Biochemist: The target is a helix-turn-helix domain-containing protein from Hyphomicrobiales, possibly just one domain of it: MLRGISKHQSYDIAETARILRVARGTVARWLKGGLPAIRDRKPYLIQGADLIAFHSERKAPAQKCRLAQCYCFRCHVPRSPALGMADLVIAGGPTGNLQALCEVCTTPMHKRVSLKHLDALRADLDVTIKQAPARITE

The starting nanobody, numbered sequentially along its chain, is: QVQLQESGGGLVQAGGSLRLSCKASGITISDFTPTWYRQAPGKERELVALINVRGKAKTVDSVKGRFTISRDNVQNTVYLEMNNLKPEDTAVYYCNANDLRSRLSYWGQGTQVTVSS

The predicted pose of the binder on its target:
């Protein structure tokens, strides 16, 4: 539940920031991160229903993701990988990006995981390890 | 232009076999996670099979042991081998390719499979 947001109203970026008591840059990051907006003219308008849905995903449901689950942004709940299959993309650090399709809606899901939990992940999932694409570090 | 073109569907007796093909152009299928879906009349589209980038394949329980997904990276083609077909397998079968990292997703137009009793 978002204080001051009605699912039946639309808000511009400034109104959204003011009502939710966040910086305008925070709202801009939400827009880049998948928050829908009406953009056919300025100011861009954000529907209250979309704000509520977007923040329901971010507020984490009452149930936490188990180690072998990822949060599905389309289903709005933690979900297991389709057919128990996931990729783990690593780049040499202590974490990797677990990537899978949602078992229900098949939307791609991602989760950052610690590599020390790899054995536990593989107890529940068929994990394929992939190296991250080479970075341009020059 | 990215295109996935399914073929190999048709009418077959119960107990029969078909092999569906999905030829990809405009993408390199080995960089993607191919899946097969099907949609029977009046039902939602459902996942049938998935093959990962290393070639490991799995199918849903309702077709386990009867269907096999595979791919040929040289031909840039994904297959669904369907054996011991049953009337309940009647559906339009769709090829789908997903890039899990970028979330790009492409769909074919579908091929009809009809299994008579």
């Amino acid at each position: 539940m978002l204080r001051g947001i009605s699912k039946h109203q639309s808000y511009d970026i400034a109104e959204t920031a003011r009502i939710l008591r966040v910086a305008r840059g925070t709202v801009a990051r939400w827009l880049k991160g998948g928050l829908p907006a009406i953009r056919d003219r300025k100011p861009y308008l954000i529907q209250g229903a979309d704000l509520i849905a977007f923040h329901s995903e971010r507020k984490a449901p009452a149930q936490k993701c188990r180690l072998a689950q990822c949060y599905c942004f389309r289903c709005h709940v933690p979900r297991s990988p389709a057919l128990g299959m996931a990729d783990l993309v690593i780049a040499g650090g202590p974490t990797g990006n677990l990537q899978a399709l949602c078992e229900v809606c098949t939307t791609p899901m991602h989760k950052r995981v610690s590599l020390k939990h790899l054995d536990a992940l593989r107890a529940d999932l068929d994990v394929t390890i992939k190296q991250a694409p080479a970075r341009i570090t020059e | 232009q990215v295109q996935l073109q399914e073929s190999g569907g048709g009418l077959v007796q119960a107990g029969g076999s078909l092999r569906l093909s999905c030829k990809a152009s405009g993408i390199t299928i080995s960089d993607f996670t191919p899946t097969w879906y099907r949609q029977a009349p009046g039902k939602e589209r459902e996942l049938v099979a998935l093959i990962n980038v290393r070639g490991k394949a799995k199918t849903v329980d309702s077709v386990k042991g009867r269907f096999t997904i595979s791919r040929d990276n040289v031909q840039n083609t994904v297959y669904l081998e369907m054996n011991n077909l049953k009337p309940e397998d009647t559906a339009v079968y769709y090829c789908n390719a997903n890039d899990l990292r970028s979330r790009l997703s492409y769909w074919g137009q579908g091929t009809q499979v009809t299994v008579s009793s």

Structural biologist: All the structures and binding outcomes we discuss are computed predictions, not measurements.

Biochemist: What does V53T do in the first round?

Structural biologist: Predicted affinity increases, so this design becomes the reference, our best so far. In CDR2, valine rests against the target's K130, while threonine only grazes K130 and D87. A hydroxyl may suit those charged neighbours better than a methyl. Elsewhere, the binder's R103 gains contact with target H110, and its K58 loses a hydrogen bond to the backbone of target L83.

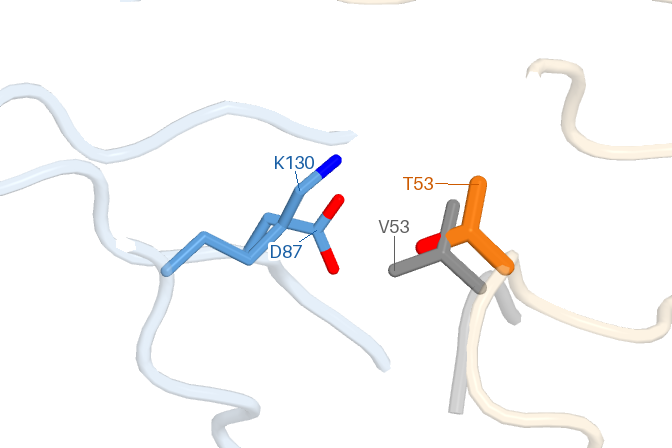
V53T beside target D87 and K130, with the old side chain gray, the new one orange and target residues blue. The close-ups each come from a single predicted structure, whose polar contacts are dashed; the text follows the consensus of the predictions, so the two can differ.

Biochemist: What about D99N/L100F/S105R, in CDR3?

Structural biologist: The modelled interaction gets weaker, and the reference stands. Position 99 has no steady contact either way. Leucine 100 lies against target Q99, A100 and L101 and makes a backbone hydrogen bond to H110; phenylalanine loses that bond but reaches P108. Unlike the serine, R105 engages the target, touching P108 and hydrogen bonding to T106 and T107, but it approaches the like-charged R74. The binder's R103 also loses target P108. Repulsion or the lost contacts could contribute.

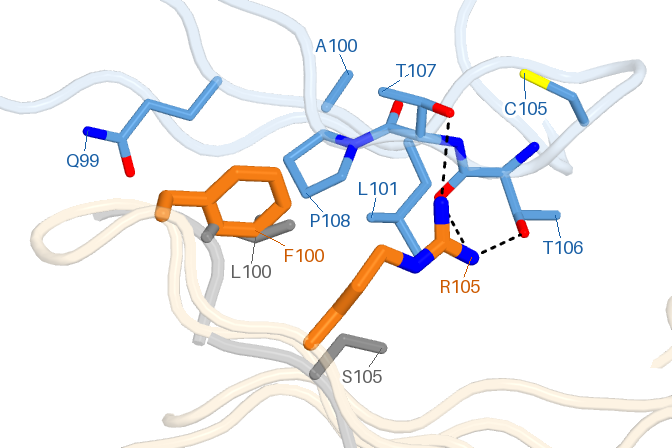
L100F and S105R with target Q99 to L101 and C105 to P108.

Biochemist: And T53E/K58W/N98Y?

Structural biologist: Predicted affinity decreases sharply, with no reliable pose, so all are dropped. In the reference, K58 lies along target L83 and M85 and forms a salt bridge with D126, which tryptophan cannot do. Tyrosine adds bulk where the binder's N98 meets target L101, and glutamate puts negative charge near target D87. Any of these might be responsible.

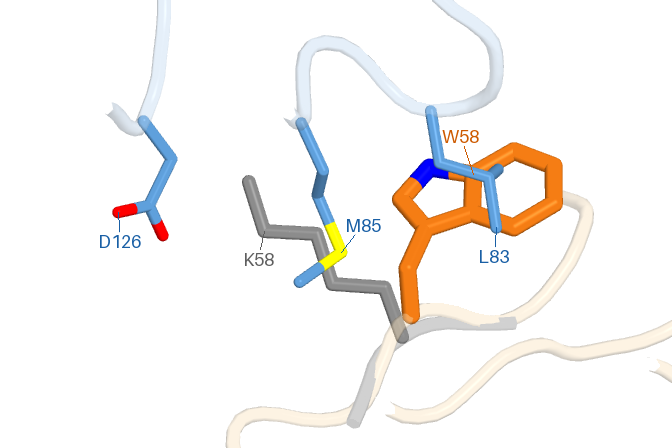
K58W laid onto the earlier pose, with target L83, M85 and D126.

Biochemist: How does P34L/L100F/R103G fare?

Structural biologist: The modelled interaction gets stronger, making this the reference. Position 34, in CDR1, has no steady target contact before or after. F100 again trades the backbone bond to target H110 for contact with P108. Glycine gives up the arginine's packing against P108 and H110, and its hydrogen bond to H110. These contacts don't explain the gain, though they show that F100 can belong to an improved design.

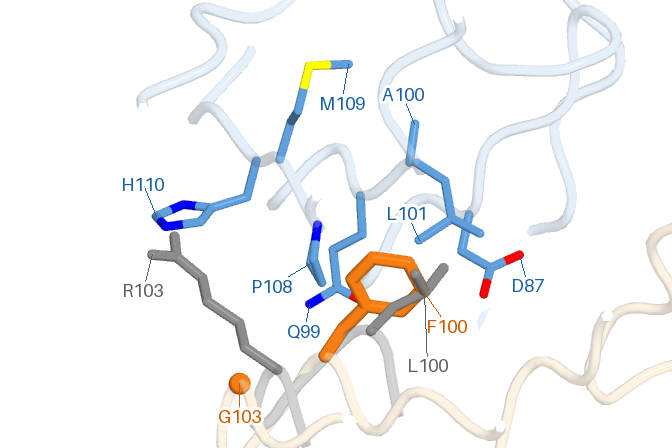
L100F and R103G with target residues including Q99 to L101, P108 and H110.

Biochemist: What happens with T53S/A57V/K58S, in CDR2?

Structural biologist: Predicted affinity decreases, and we keep the reference. Position 53 still brushes target K130, and position 57 still brushes M85. Serine 58 retains contact with L83 and M85 but loses the lysine's packing and salt bridge with D126. That is the likeliest cause, although this round doesn't isolate it.

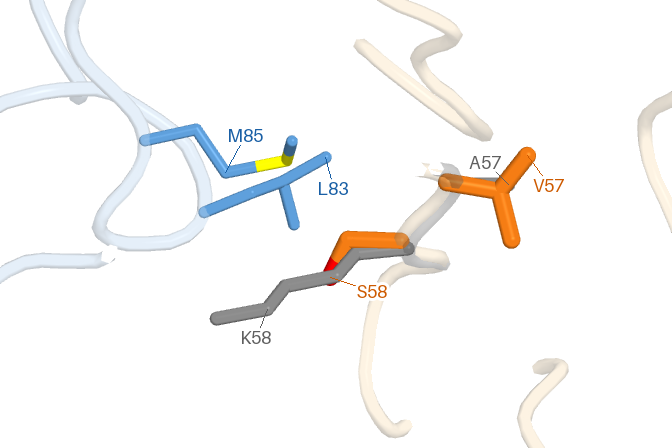
K58S and A57V near target L83 and M85, with the old binder laid onto the new pose.

Biochemist: And L50N/K58M/F100Y?

Structural biologist: Here the modelled interaction gets much weaker and no dependable pose emerges, so nothing carries forward. Asparagine replaces the CDR2 leucine that covers target M85, methionine lacks the charge to pair with D126, and tyrosine adds a hydroxyl to the ring lying by Q99, A100, L101 and P108. Lost hydrophobic contact and lost charge pairing are both plausible explanations.

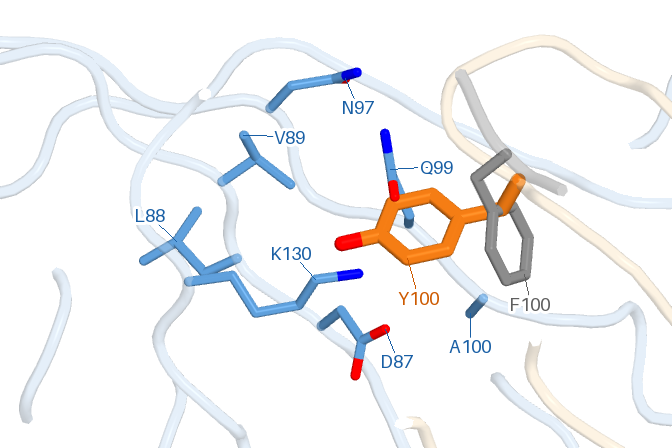
F100Y laid onto the earlier pose, with target residues including D87, Q99 and A100.

Biochemist: What does N52T do alone?

Structural biologist: It brings a large decrease in predicted affinity and is discarded. This CDR2 asparagine hydrogen bonds to T128, on a target strand. Threonine loses the bond and only skims M85 and D87. A new backbone hydrogen bond between binder S102 and target R39 doesn't compensate. I infer that polarity alone is insufficient, and that the amide's reach and geometry matter.

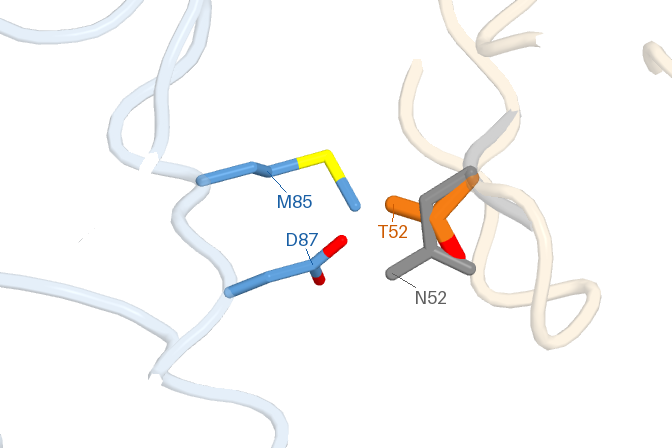
N52T near target M85 and D87, with the old binder laid onto the new pose.

Biochemist: How about N52I/R101L?

Structural biologist: The modelled interaction becomes far weaker, without a trustworthy pose, and the reference stays. Isoleucine's side chain cannot hydrogen bond to target T128. The binder's R101, in CDR3, has only a faint contact with target P133 to lose, so the previous round makes position 52 the main suspect.

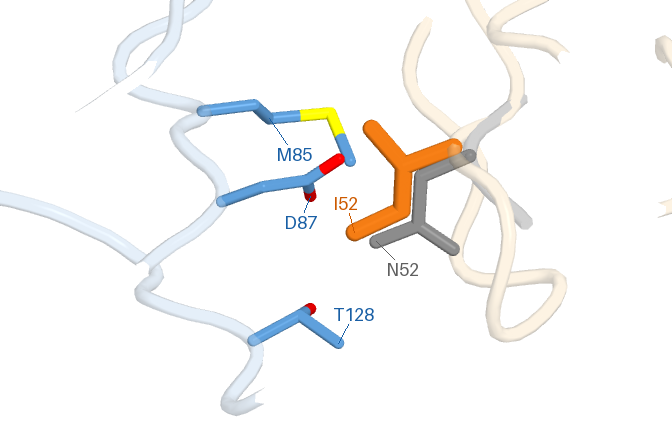
N52I laid onto the earlier pose, with target M85, D87 and T128.

Biochemist: And N52M/R101F?

Structural biologist: Predicted affinity decreases steeply, so this pair goes too. The pose shifts, with methionine settling against target M85, A86 and D87 and no bond to T128. F101 grazes target Q99 instead of P133, and the binder's L50 gains target L101. Extra packing apparently cannot replace what the asparagine provides.

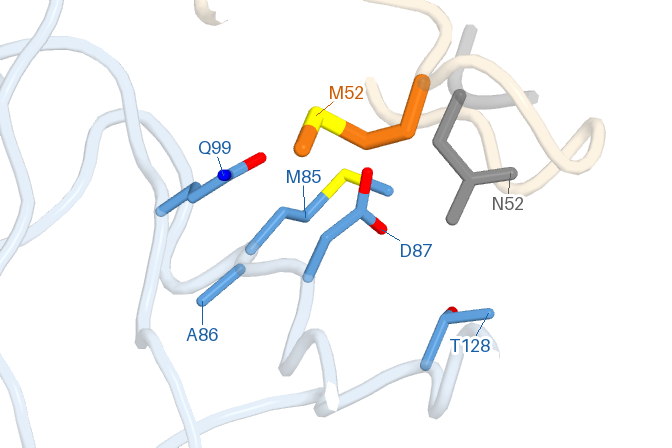
N52M with target M85 to D87, Q99 and T128.

Biochemist: What about S105R by itself?

Structural biologist: Predicted affinity is essentially unchanged, and the serine stays. Arginine adds contact with target P108, but the hydrogen bonds and the approach to R74 from round two are absent. In this background, the swap seems to offer little and cost little.

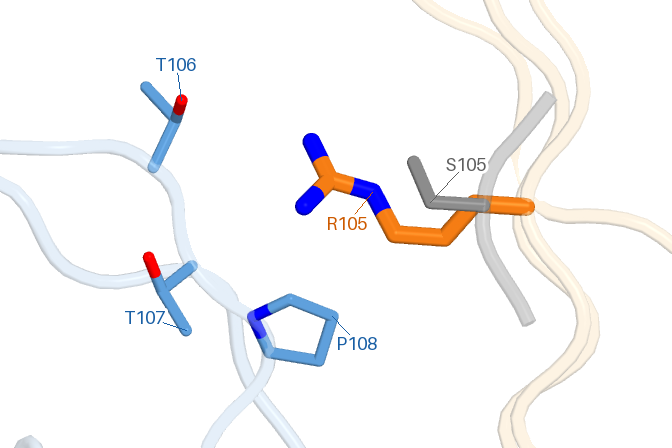
S105R beside target T106, T107 and P108.

Biochemist: What follows from F100I?

Structural biologist: The modelled interaction gets weaker, so the reference keeps phenylalanine. Isoleucine holds on to target Q99 and L101 and picks up D87, but loses A100 and P108. It is hydrophobic too, so shape probably matters: branching close to the backbone may fit this surface poorly.

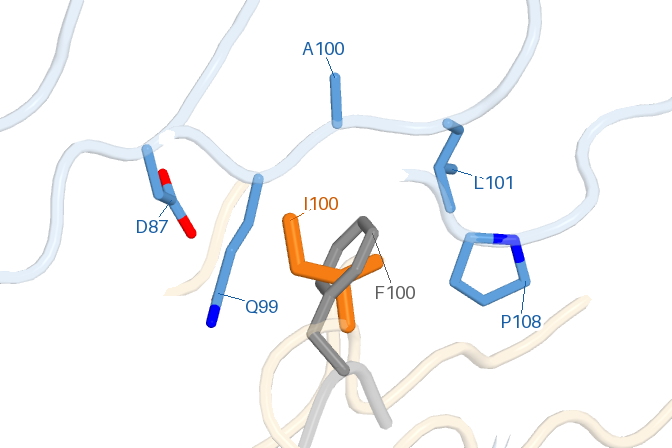
F100I with target D87, Q99 to L101 and P108, the old binder laid onto the new pose.

Biochemist: And D99N/S102T?

Structural biologist: Predicted affinity increases, giving us a new reference. Neither CDR3 position touches the target steadily, before or after, so contacts offer no explanation. Removing a negative charge and adding a branched side chain might alter the loop's conformation, but that is conjecture.

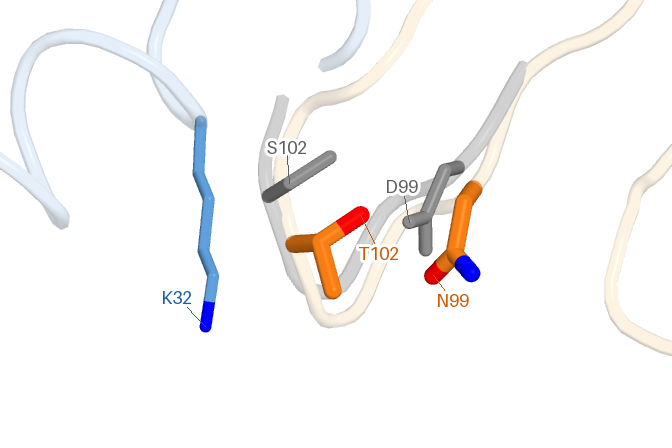
S102T and D99N with target K32, the old binder laid onto the new pose.

Biochemist: How does K56H/F100L/G103Y turn out?

Structural biologist: The modelled interaction gets stronger, and all three enter the reference. In CDR2, histidine keeps the lysine's contacts with target M85 and D126, replacing its salt bridge to D126 with a hydrogen bond. Leucine 100 keeps the phenylalanine's partners and restores the backbone bond to target H110. Where glycine offered nothing, tyrosine lies against target P36, P108 and H110 and hydrogen bonds to H110. Aromatic rings often pair well with proline and histidine. The binder's T53 also gains a hydrogen bond to target K130. No single swap can take the credit.

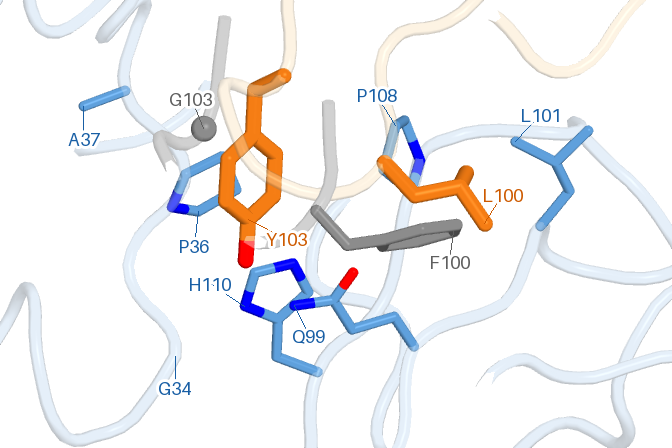
F100L and G103Y with target residues including P36, Q99, L101, P108 and H110.

Biochemist: What about N98R/R101T/Y103L?

Structural biologist: The modelled interaction is about as strong as before, so the reference holds. R98 keeps the asparagine's contact with target L101, adds P108 and hydrogen bonds to the T106 backbone. T101 hydrogen bonds to target Q99, which the arginine only brushed, along with H110. However, L103 retains just P108 of the tyrosine's partners. The binder's T53 loses its bond to target K130, and its L100 loses target A100 and P108. Gains and losses may cancel.

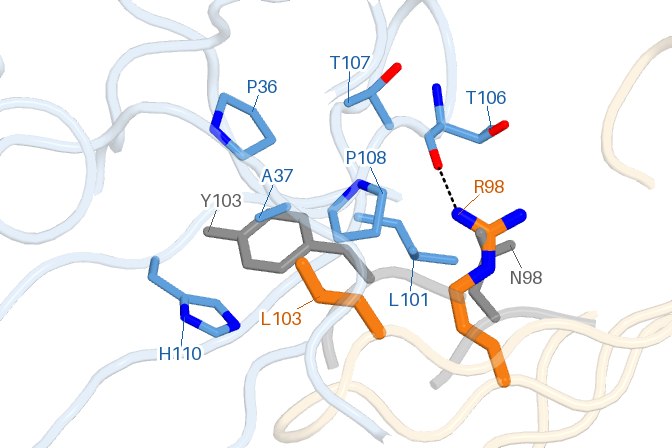
Y103L and N98R with target residues including P36, L101, T106, P108 and H110.

Biochemist: And N98W/R101S/L104H?

Structural biologist: Predicted affinity decreases greatly, and the swaps are dropped. W98 adds target P108 to the L101 contact, and S101 hydrogen bonds to target Q99. But histidine 104 loses the leucine's contact with target D40, while the bonds from binder T53 to target K130 and from the binder's L100 backbone to target H110 disappear. The bulky tryptophan might disturb CDR3, though the swaps can't be separated.

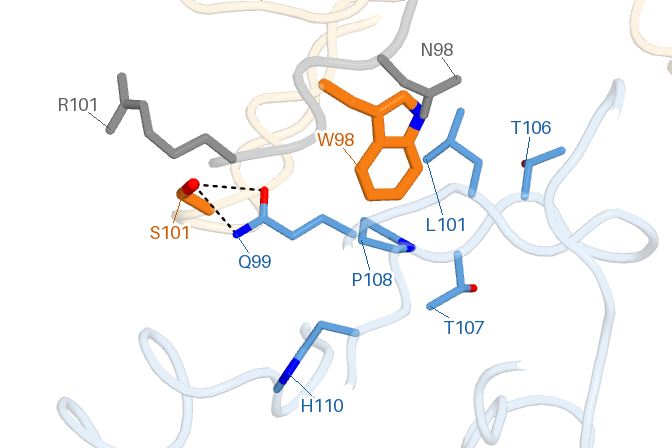
N98W and R101S with target Q99, L101, T106 to P108 and H110.

Biochemist: Which design is best overall?

Structural biologist: The reference from round thirteen, which differs from the start by P34L/V53T/K56H/D99N/S102T/R103Y. Its modelled interaction is far stronger than the starting design's, and its interface is confidently predicted: QVQLQESGGGLVQAGGSLRLSCKASGITISDFTLTWYRQAPGKERELVALINTRGHAKTVDSVKGRFTISRDNVQNTVYLEMNNLKPEDTAVYYCNANNLRTYLSYWGQGTQVTVSS

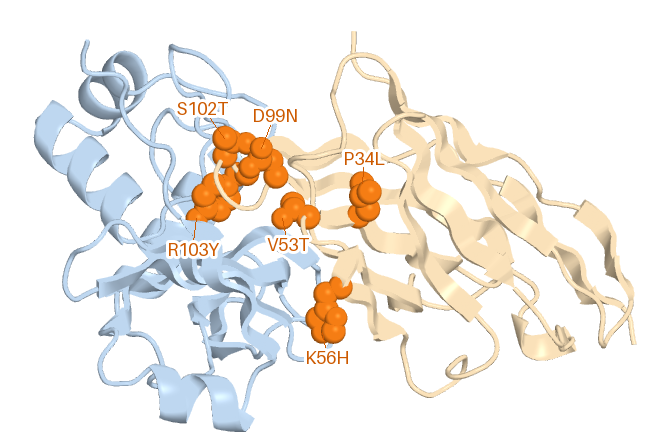
The final complex, target pale blue and binder pale orange, with side chains that differ from the start as orange spheres.

Biochemist: So what does this target want from a binder?

Structural biologist: The predictions favor hydrophobic coverage of its strands and adjoining loops, anchored by well-placed polar groups. In CDR2, the clearest preference is asparagine at 52, bonding to target T128. They also favor threonine at 53 by target K130, and lysine at 58 pairing with D126, where histidine at 56 fits too. Binder L50 covers target M85 and R54 meets T128, while framework Y37 and L47 meet target T106 and L83, though none of these is varied alone.

In CDR3, they favor leucine or phenylalanine at 100 against target Q99 to L101 and P108. The best design also puts N98 against target L101, L104 against D40, and tyrosine at 103 among P36, P108 and H110, although that ring appears dispensable alongside other swaps.

The predictions argue against replacing the binder's N52 or putting isoleucine at 100. More tentatively, since these swaps come in groups, they discourage removing the charge at 58 or placing large aromatics at 98. Added contacts alone do not guarantee higher predicted affinity.